# A minibinder against a Strongyloides translocase subunit

The target was a mitochondrial import inner membrane translocase subunit from Strongyloides, or possibly one domain of it.

Target sequence: MESMLDLEELKKLSPDQQKQVLASVQQQAVLQQASTLITDLSEKCTTACIKSPGESLVKSEQQCLTRCMDRYMESWNYVSQVLQSRIMPKNSSSYGDLSGGSTFS

Starting binder sequence: DEELEELEKQADQIMKQIEAQIDKQSKKLEKRFKKSKKKNAKKLIKEIMKIIRKKVRKMLKKFFKKIKKILKN

Structure prediction before any mutation:
């Protein structure tokens, strides 16, 4: 409920404990984000690319779906970069600066 | 180490749970296409979900590879 992984609390734990805590939190976040991604891809890319559904995908529909899904996958890469920043606390900690830009938490 | 094995187990569990979500979305698409009078949409939906599965699994594998690298350092 509160921000569980403050940098100062992480420093008090042993390296093994720090890694176990981070892995557990990331697992839950990964599941939530992946589920949202699957829902968005199946709903939005299908609506955009499949206008007259046939019995199977034609080549143009496959290409449209691939391009559409690659765009949504770019947002997933951004989440992965944010998680890497939280795991490596030696980097500048400007996590709060993005409070207006990306609020998918 | 032990942490890397645990991460790999967690990644496998996440991949299995992702398959359940893919099945859920496949059924939602079937209902949508049946409302649009497209009775033979099962093959189409399988092809769509196959692309989604491939993309999501590939991205998750890359993500866990990055985490594994960080844990080694």
């Amino acid at each position: 409920m509160e921000s569980m992984l403050d940098l100062e609390e992480l420093k008090k734990l042993s390296p093994d404990q720090q890694k176990q805590v981070l892995a557990s939190v990331q697992q839950q976040a990964v599941l939530q984000q992946a589920s949202t991604l699957i829902t968005d891809l199946s709903e939005k890319c299908t609506t955009a690319c499949i206008k007259s559904p046939g019995e199977s995908l034609v080549k143009s529909e496959q290409q449209c779906l691939t391009r559409c899904m690659d765009r949504y996958m770019e947002s997933w890469n951004y989440v992965s970069q944010v998680l890497q920043s939280r795991i490596m606390p030696k980097n500048s900690s400007s996590y709060g600066d993005l409070s207006g830009g990306s609020t998918f938490s | 180490d032990e942490e890397l094995e645990e991460l790999e187990k967690q990644a496998d569990q996440i991949m299995k749970q992702i398959e359940a979500q893919i099945d859920k979305q496949s059924k939602k698409l079937e209902k949508r296409f049946k409302k649009s009078k497209k009775k033979n949409a099962k093959k189409l939906i399988k092809e769509i979900m196959k692309i989604i599965r491939k993309k999501v699994r590939k991205m998750l594998k890359k993500f866990f590879k990055k985490i594994k690298k960080i844990l080694k350092n």

All structures and outcomes described here were predicted computationally, and none was tested by experiment.

## The target's loop and central hydrophobic patch

The first mutant was E3N+L44Y+V56L. In binder helix 1, E3 lay near target D16; in helix 2, L44 lay against the target's P53–L57 loop and V56 touched target I38. The modelled interface deteriorated. Y44 reached target I50 and E61 but lost the backbone hydrogen bond to E55, suggesting that the larger ring disturbed the fit along the loop.

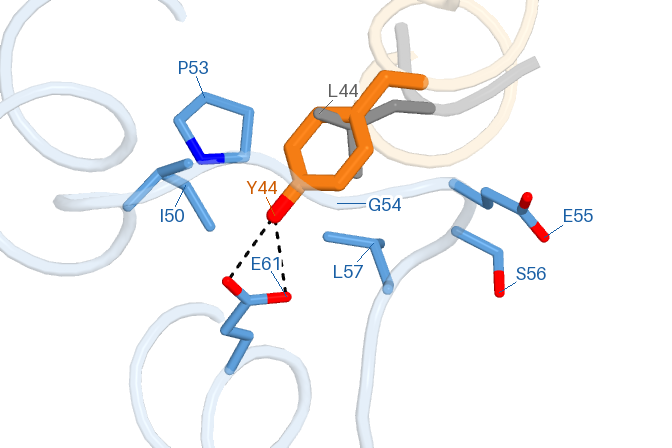
L44Y beside target I50, P53–L57 and E61, with the old side chain gray, the new one orange and target residues blue. The close-ups each come from a single predicted structure, whose polar contacts are dashed; the discussion ignores those that don't recur across predictions.

I14L+I52L altered helix 1 at target Q27 and L31, and helix 2 at target I38, L41, S42 and M69. It was expected to be a weaker binder than the parent, the best design so far. L14 traded target Q27 for V30 and L52 lost S42, perhaps because the different branching fitted these surroundings less well.

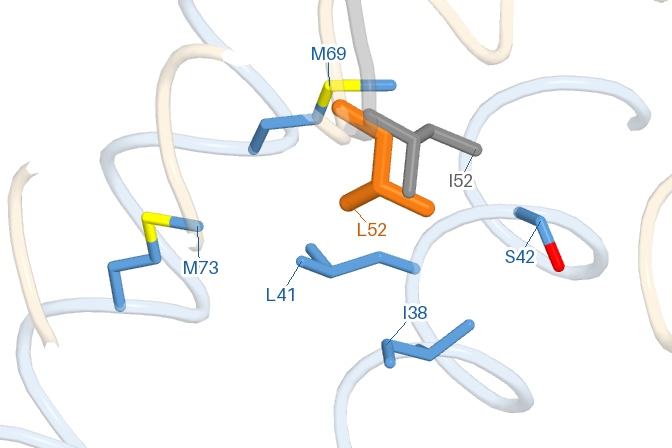
I52L among target I38, L41, S42, M69 and M73.

E47Y+I52R+F63N changed I52 again, along with E47, which hydrogen-bonded to the backbone of target L57, and F63, which touched target V30 and L83. The combination was predicted to be very harmful, and no reliable binding arrangement emerged. Burying arginine's charge in a largely hydrophobic patch was one plausible cause.

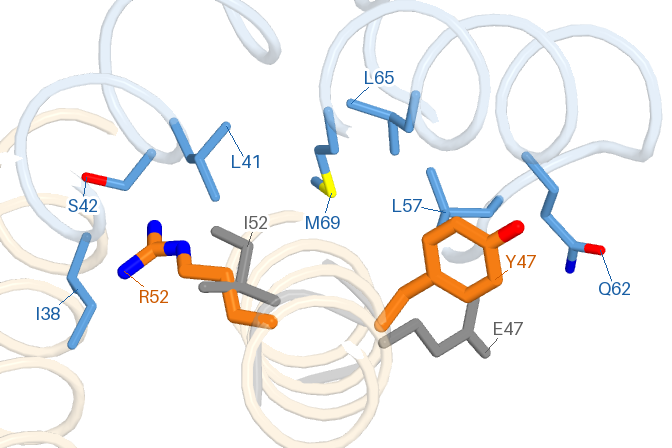
I52R and E47Y, superimposed on the parent's pose, near target I38, L41, L57 and M69.

In F33Y+N40D, F33 of helix 1 had rested on target T46 and P53, while N40, in the binder's loop, had only grazed target G54 and E55. The modelled interface improved, and this mutant became the parent. Y33 kept P53, and binder I48 gained target T46 and I50. Since D40 sat near the like-charged target E55, better packing seemed the likelier explanation, although neither swap was tested alone.

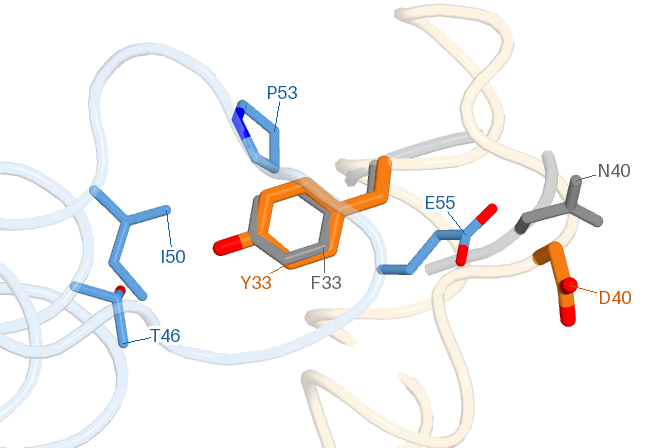
F33Y and N40D with target T46, I50, P53 and E55.

## The binding face of helix 2

K43S+L44Q+F63Q replaced residues touching target S56, the wider loop and V30, respectively. A much weaker binder was expected. S43 and Q44 hydrogen-bonded to the target loop's backbone and Q63 to target Q26, but these bonds probably could not repay the loss of hydrophobic side chains, since polar groups must give up water to form them.

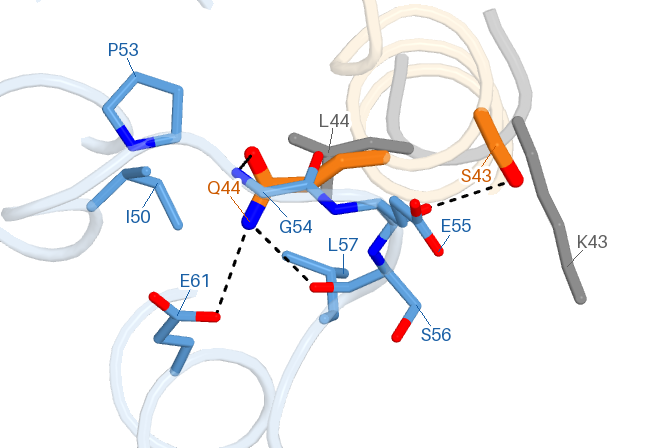
L44Q and K43S beside the target's P53–L57 loop.

E47H+K55T+V56L altered E47 at the target loop, V56 at target I38, and K55, which lay along target T66, M69 and M73 and formed a salt bridge with D70. The modelled interface deteriorated sharply, leaving the binder's placement uncertain. Threonine has neither lysine's reach nor its charge, which may have contributed.

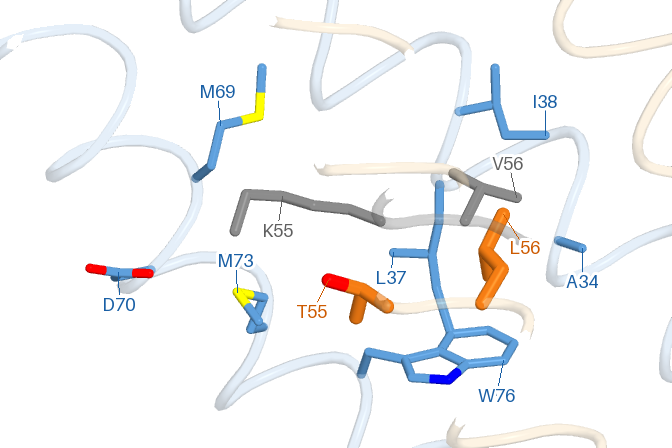
K55T and V56L near target L37, I38, M69, D70 and M73.

I14A+R32A+I52Y changed the central I52, together with I14 at target Q27 and R32, which brushed target E43, T46 and T47. These swaps were predicted to be strongly harmful. Y52 left target I38 and extended to C45, T46 and L65, while binder L44 lost its backbone bond to the loop. The ring may have been too bulky to sit where isoleucine had.

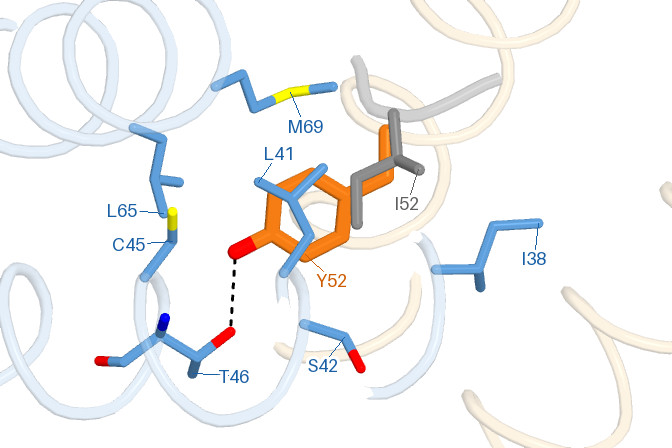
I52Y among target I38, L41, S42, C45, T46, L65 and M69.

K43F+F63N+F64P replaced K43 at target S56, F63 at target V30, and F64, which had no consistent partner. This mutant was expected to bind far more weakly. No dependable contacts could be assigned, but proline may have disrupted helix 2 just where two aromatic side chains were removed.

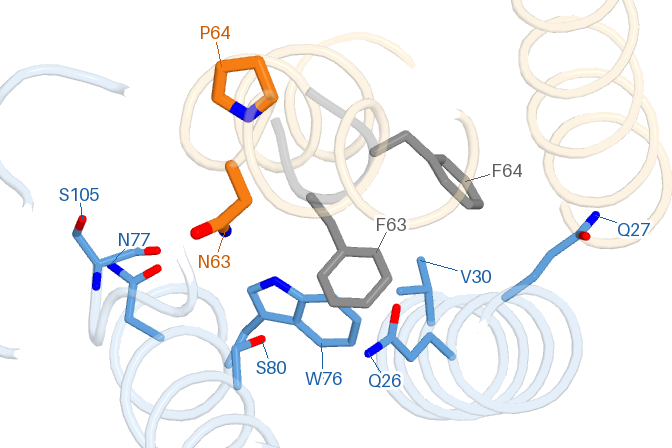
F63N and F64P near target Q26, V30, W76 and S80.

## The two helices around target I38 and T39

In Q10M+Q21L+E47P, the original side chains had hydrogen-bonded to target Q27, T39 and L57, respectively. The set was predicted to be harmless but was not carried forward. Those bonds disappeared, yet M10 still touched target Q27, L21 touched S35 and I38, and P47 touched L57. Retained packing, perhaps aided by a new salt bridge from binder R32 to target E43, apparently sufficed.

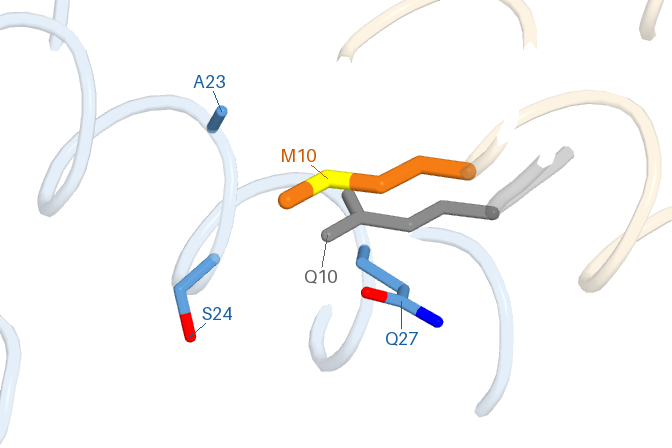
Q10M beside target A23, S24 and Q27.

E3W+Q10T+Q25N changed E3 near target D16, Q10 at target Q27, and Q25, which hydrogen-bonded to target T39 and S42. Predicted binding weakened. N25 kept its bonds but packed against target I38 instead, while W3 and T10 made no lasting contact. The shorter side chains at positions 10 and 25 may have covered the target less well.

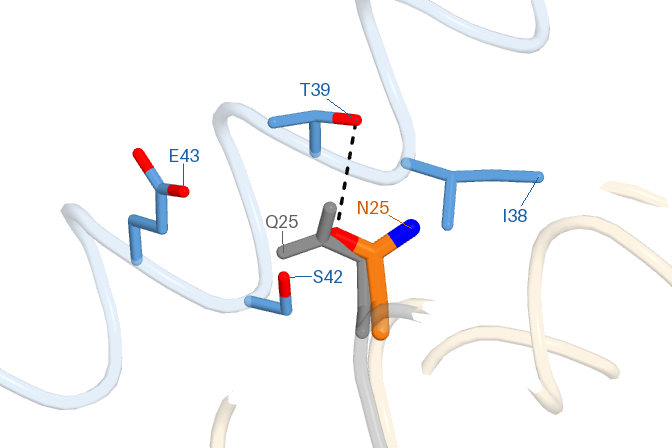
Q25N with target I38, T39, S42 and E43.

L44I+V56P+F63L altered helix 2 where it met the target's loop, I38 and V30. The modelled interface deteriorated severely, and the binder could not be placed with confidence. A mid-helix proline was a plausible cause, although one had been tolerated at position 47 and the other swaps could not be excluded.

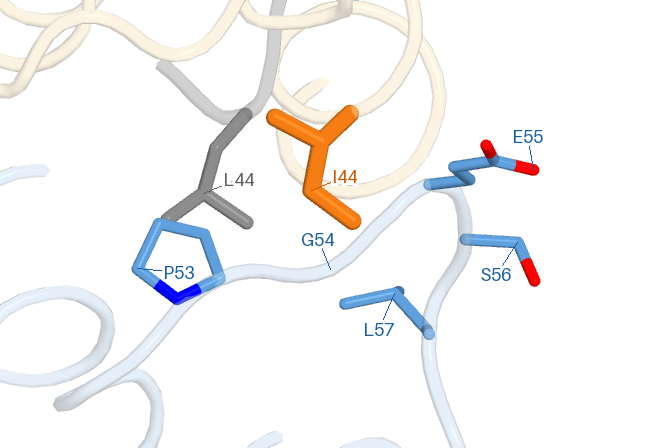
L44I against the target's P53–L57 loop.

I22P+K38Y+M59K replaced I22 at target I38, the unengaged loop residue K38, and M59, which lay against target L37, M73 and W76. It was expected to be a far weaker binder. P22 and binder Q21 both lost I38, Y38 stayed unengaged, and K59 retained only M73. A distorted helix 1 and a charge on a hydrophobic surface could each have contributed.

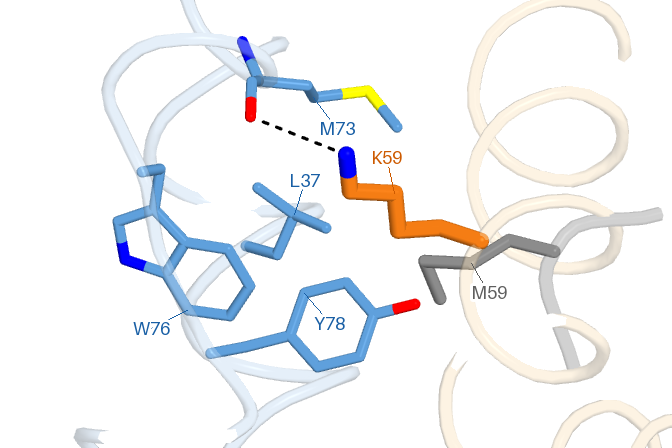
M59K near target L37, M73, W76 and Y78.

Q25E+R32K+L60Y changed Q25 at target T39 and S42 and two marginal contacts, R32 near target E43, T46 and T47, and L60 near target V30 and W76. The combination was predicted to be helpful and became the parent. Y60 packed against target V30 and A34, K32 hydrogen-bonded to T47, and E25 added I38 while keeping its bond to T39. Together these gains presumably outweighed the lost bond to S42 and the nearby negative charge of target E43.

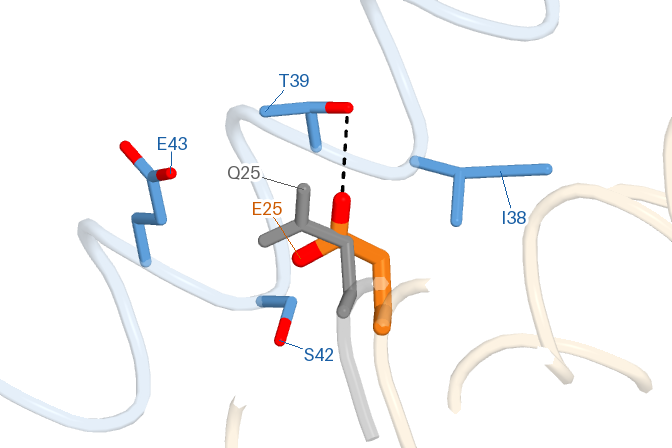
Q25E beside target I38, T39, S42 and E43.

## The surface around target M73 and W76

M59F+L71I replaced M59, now touching target M73 and W76, and L71, which had no regular contact. The modelled interface deteriorated. F59 kept both partners and added target N77, while I71 remained unengaged, so the local contacts did not explain the result. Helix 1 did, however, lose hydrogen bonds to target Q27 and S35.

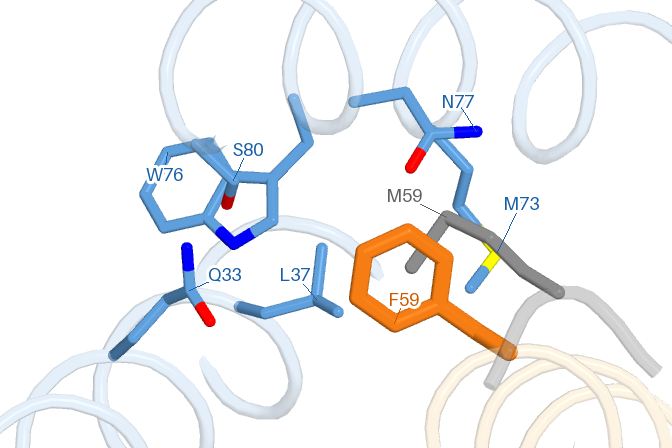
M59F among target L37, M73, W76, N77 and S80.

S36L+I51L+M59F combined the same swap at M59 with changes to S36, which had no partner, and I51, which touched target M69. A weaker binder was again expected. F59 held only target M73, L51 moved to L65, and binder I52 lost I38. Both results suggested that flexible methionine suited position 59 better than a rigid ring.

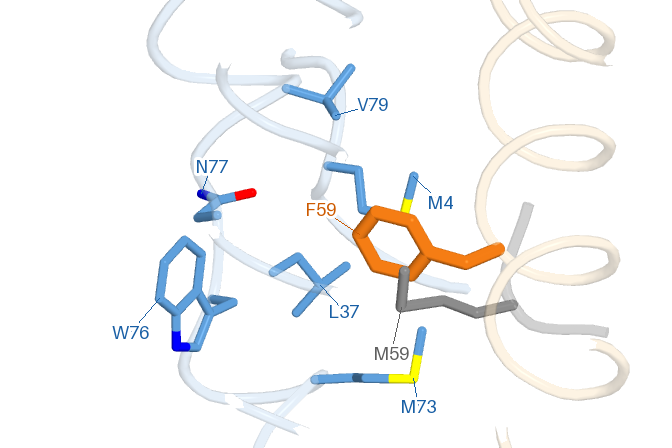
M59F with target L37, M73, W76, N77 and V79.

## The interface edges and central patch

L4V+S36L changed two helix 1 residues without steady target contacts. It was predicted to be harmless, and the parent was retained. The binder shifted, L36 met target P53 and G54, and binder K43 lost target S56, so gains and losses may have cancelled.

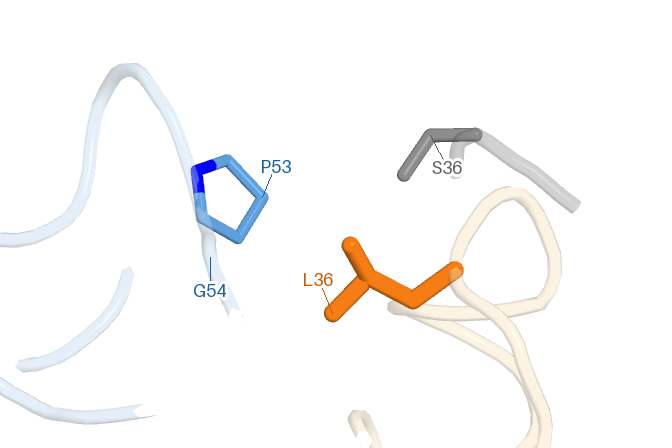
S36L beside target P53 and G54, with the parent superimposed on the new pose.

Q13A+I70M replaced Q13, which hydrogen-bonded to target Q27, and I70, which touched target M88. Predicted binding was essentially unchanged, and neither swap was kept. A13 only skimmed the target and M70 lost contact, suggesting that these peripheral interactions contributed little.

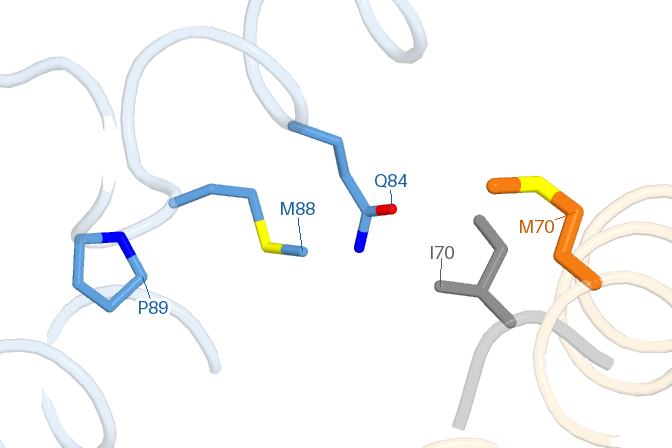
I70M near target Q84, M88 and P89.

I14L+Q17F+I52L revisited I14, now at target V30 and L31, and the central I52, and also replaced Q17, which touched target L31 and hydrogen-bonded to S35. The modelled interface was about as good as the parent's, and the parent stayed. Both leucines preserved the isoleucines' contacts, and F17 lay against L31 and S35. Either F17 or the changed parent may have offset the leucine pair's earlier penalty.

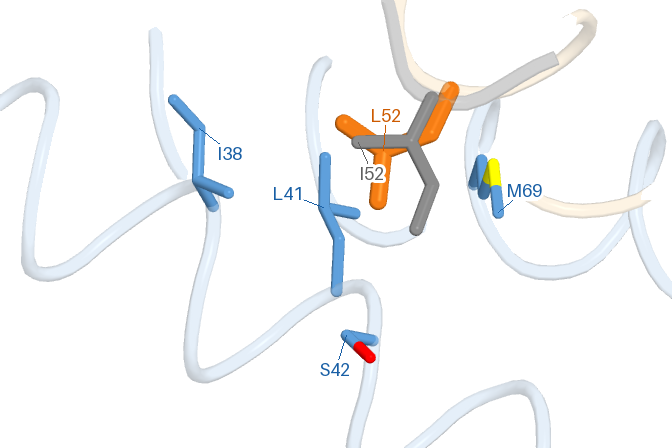
I52L among target I38, L41, S42 and M69.

## The interface as a whole

The best design was the starting binder with F33Y+N40D and Q25E+R32K+L60Y. Its interface was modelled with confidence, and it was expected to bind more strongly than the start.

Final binder sequence: DEELEELEKQADQIMKQIEAQIDKESKKLEKKYKKSKKKDAKKLIKEIMKIIRKKVRKMYKKFFKKIKKILKN

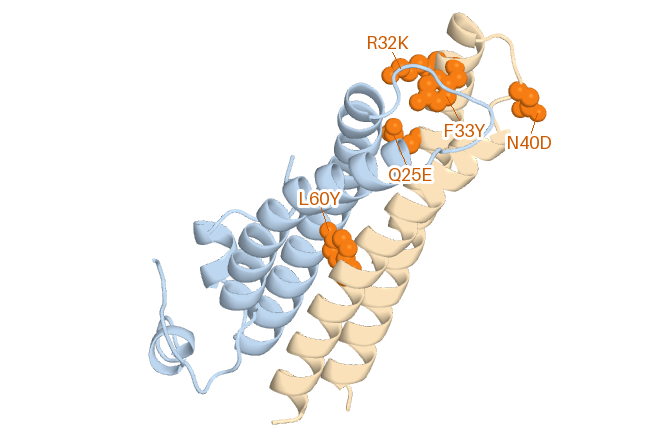
The final complex, with the target pale blue, the binder pale orange and side chains that differ from the start shown as orange spheres.

The predictions favored a largely hydrophobic face on binder helix 2: an isoleucine-sized aliphatic residue at 52 against target I38, L41 and M69, methionine at 59 against target M73 and W76, and aromatic residues at 60 and 63. They also favored leucine at 44, with its backbone bond to target E55, and lysine at 55 opposite target D70. On helix 1, the preferred design kept I18 and I22 against target I38 and placed E25, K32 and Y33 at target T39, T47 and P53. Some hydrogen bonds, including those from binder positions 13, 17 and 21, appeared dispensable.

The predictions disfavored mutants with positive charges or aromatic rings at binder positions 52 or 59, proline at 22, 56 or 64, or any tested replacement of L44, K55 or F63. Because swaps were always made in combination, each of these preferences remained an inference.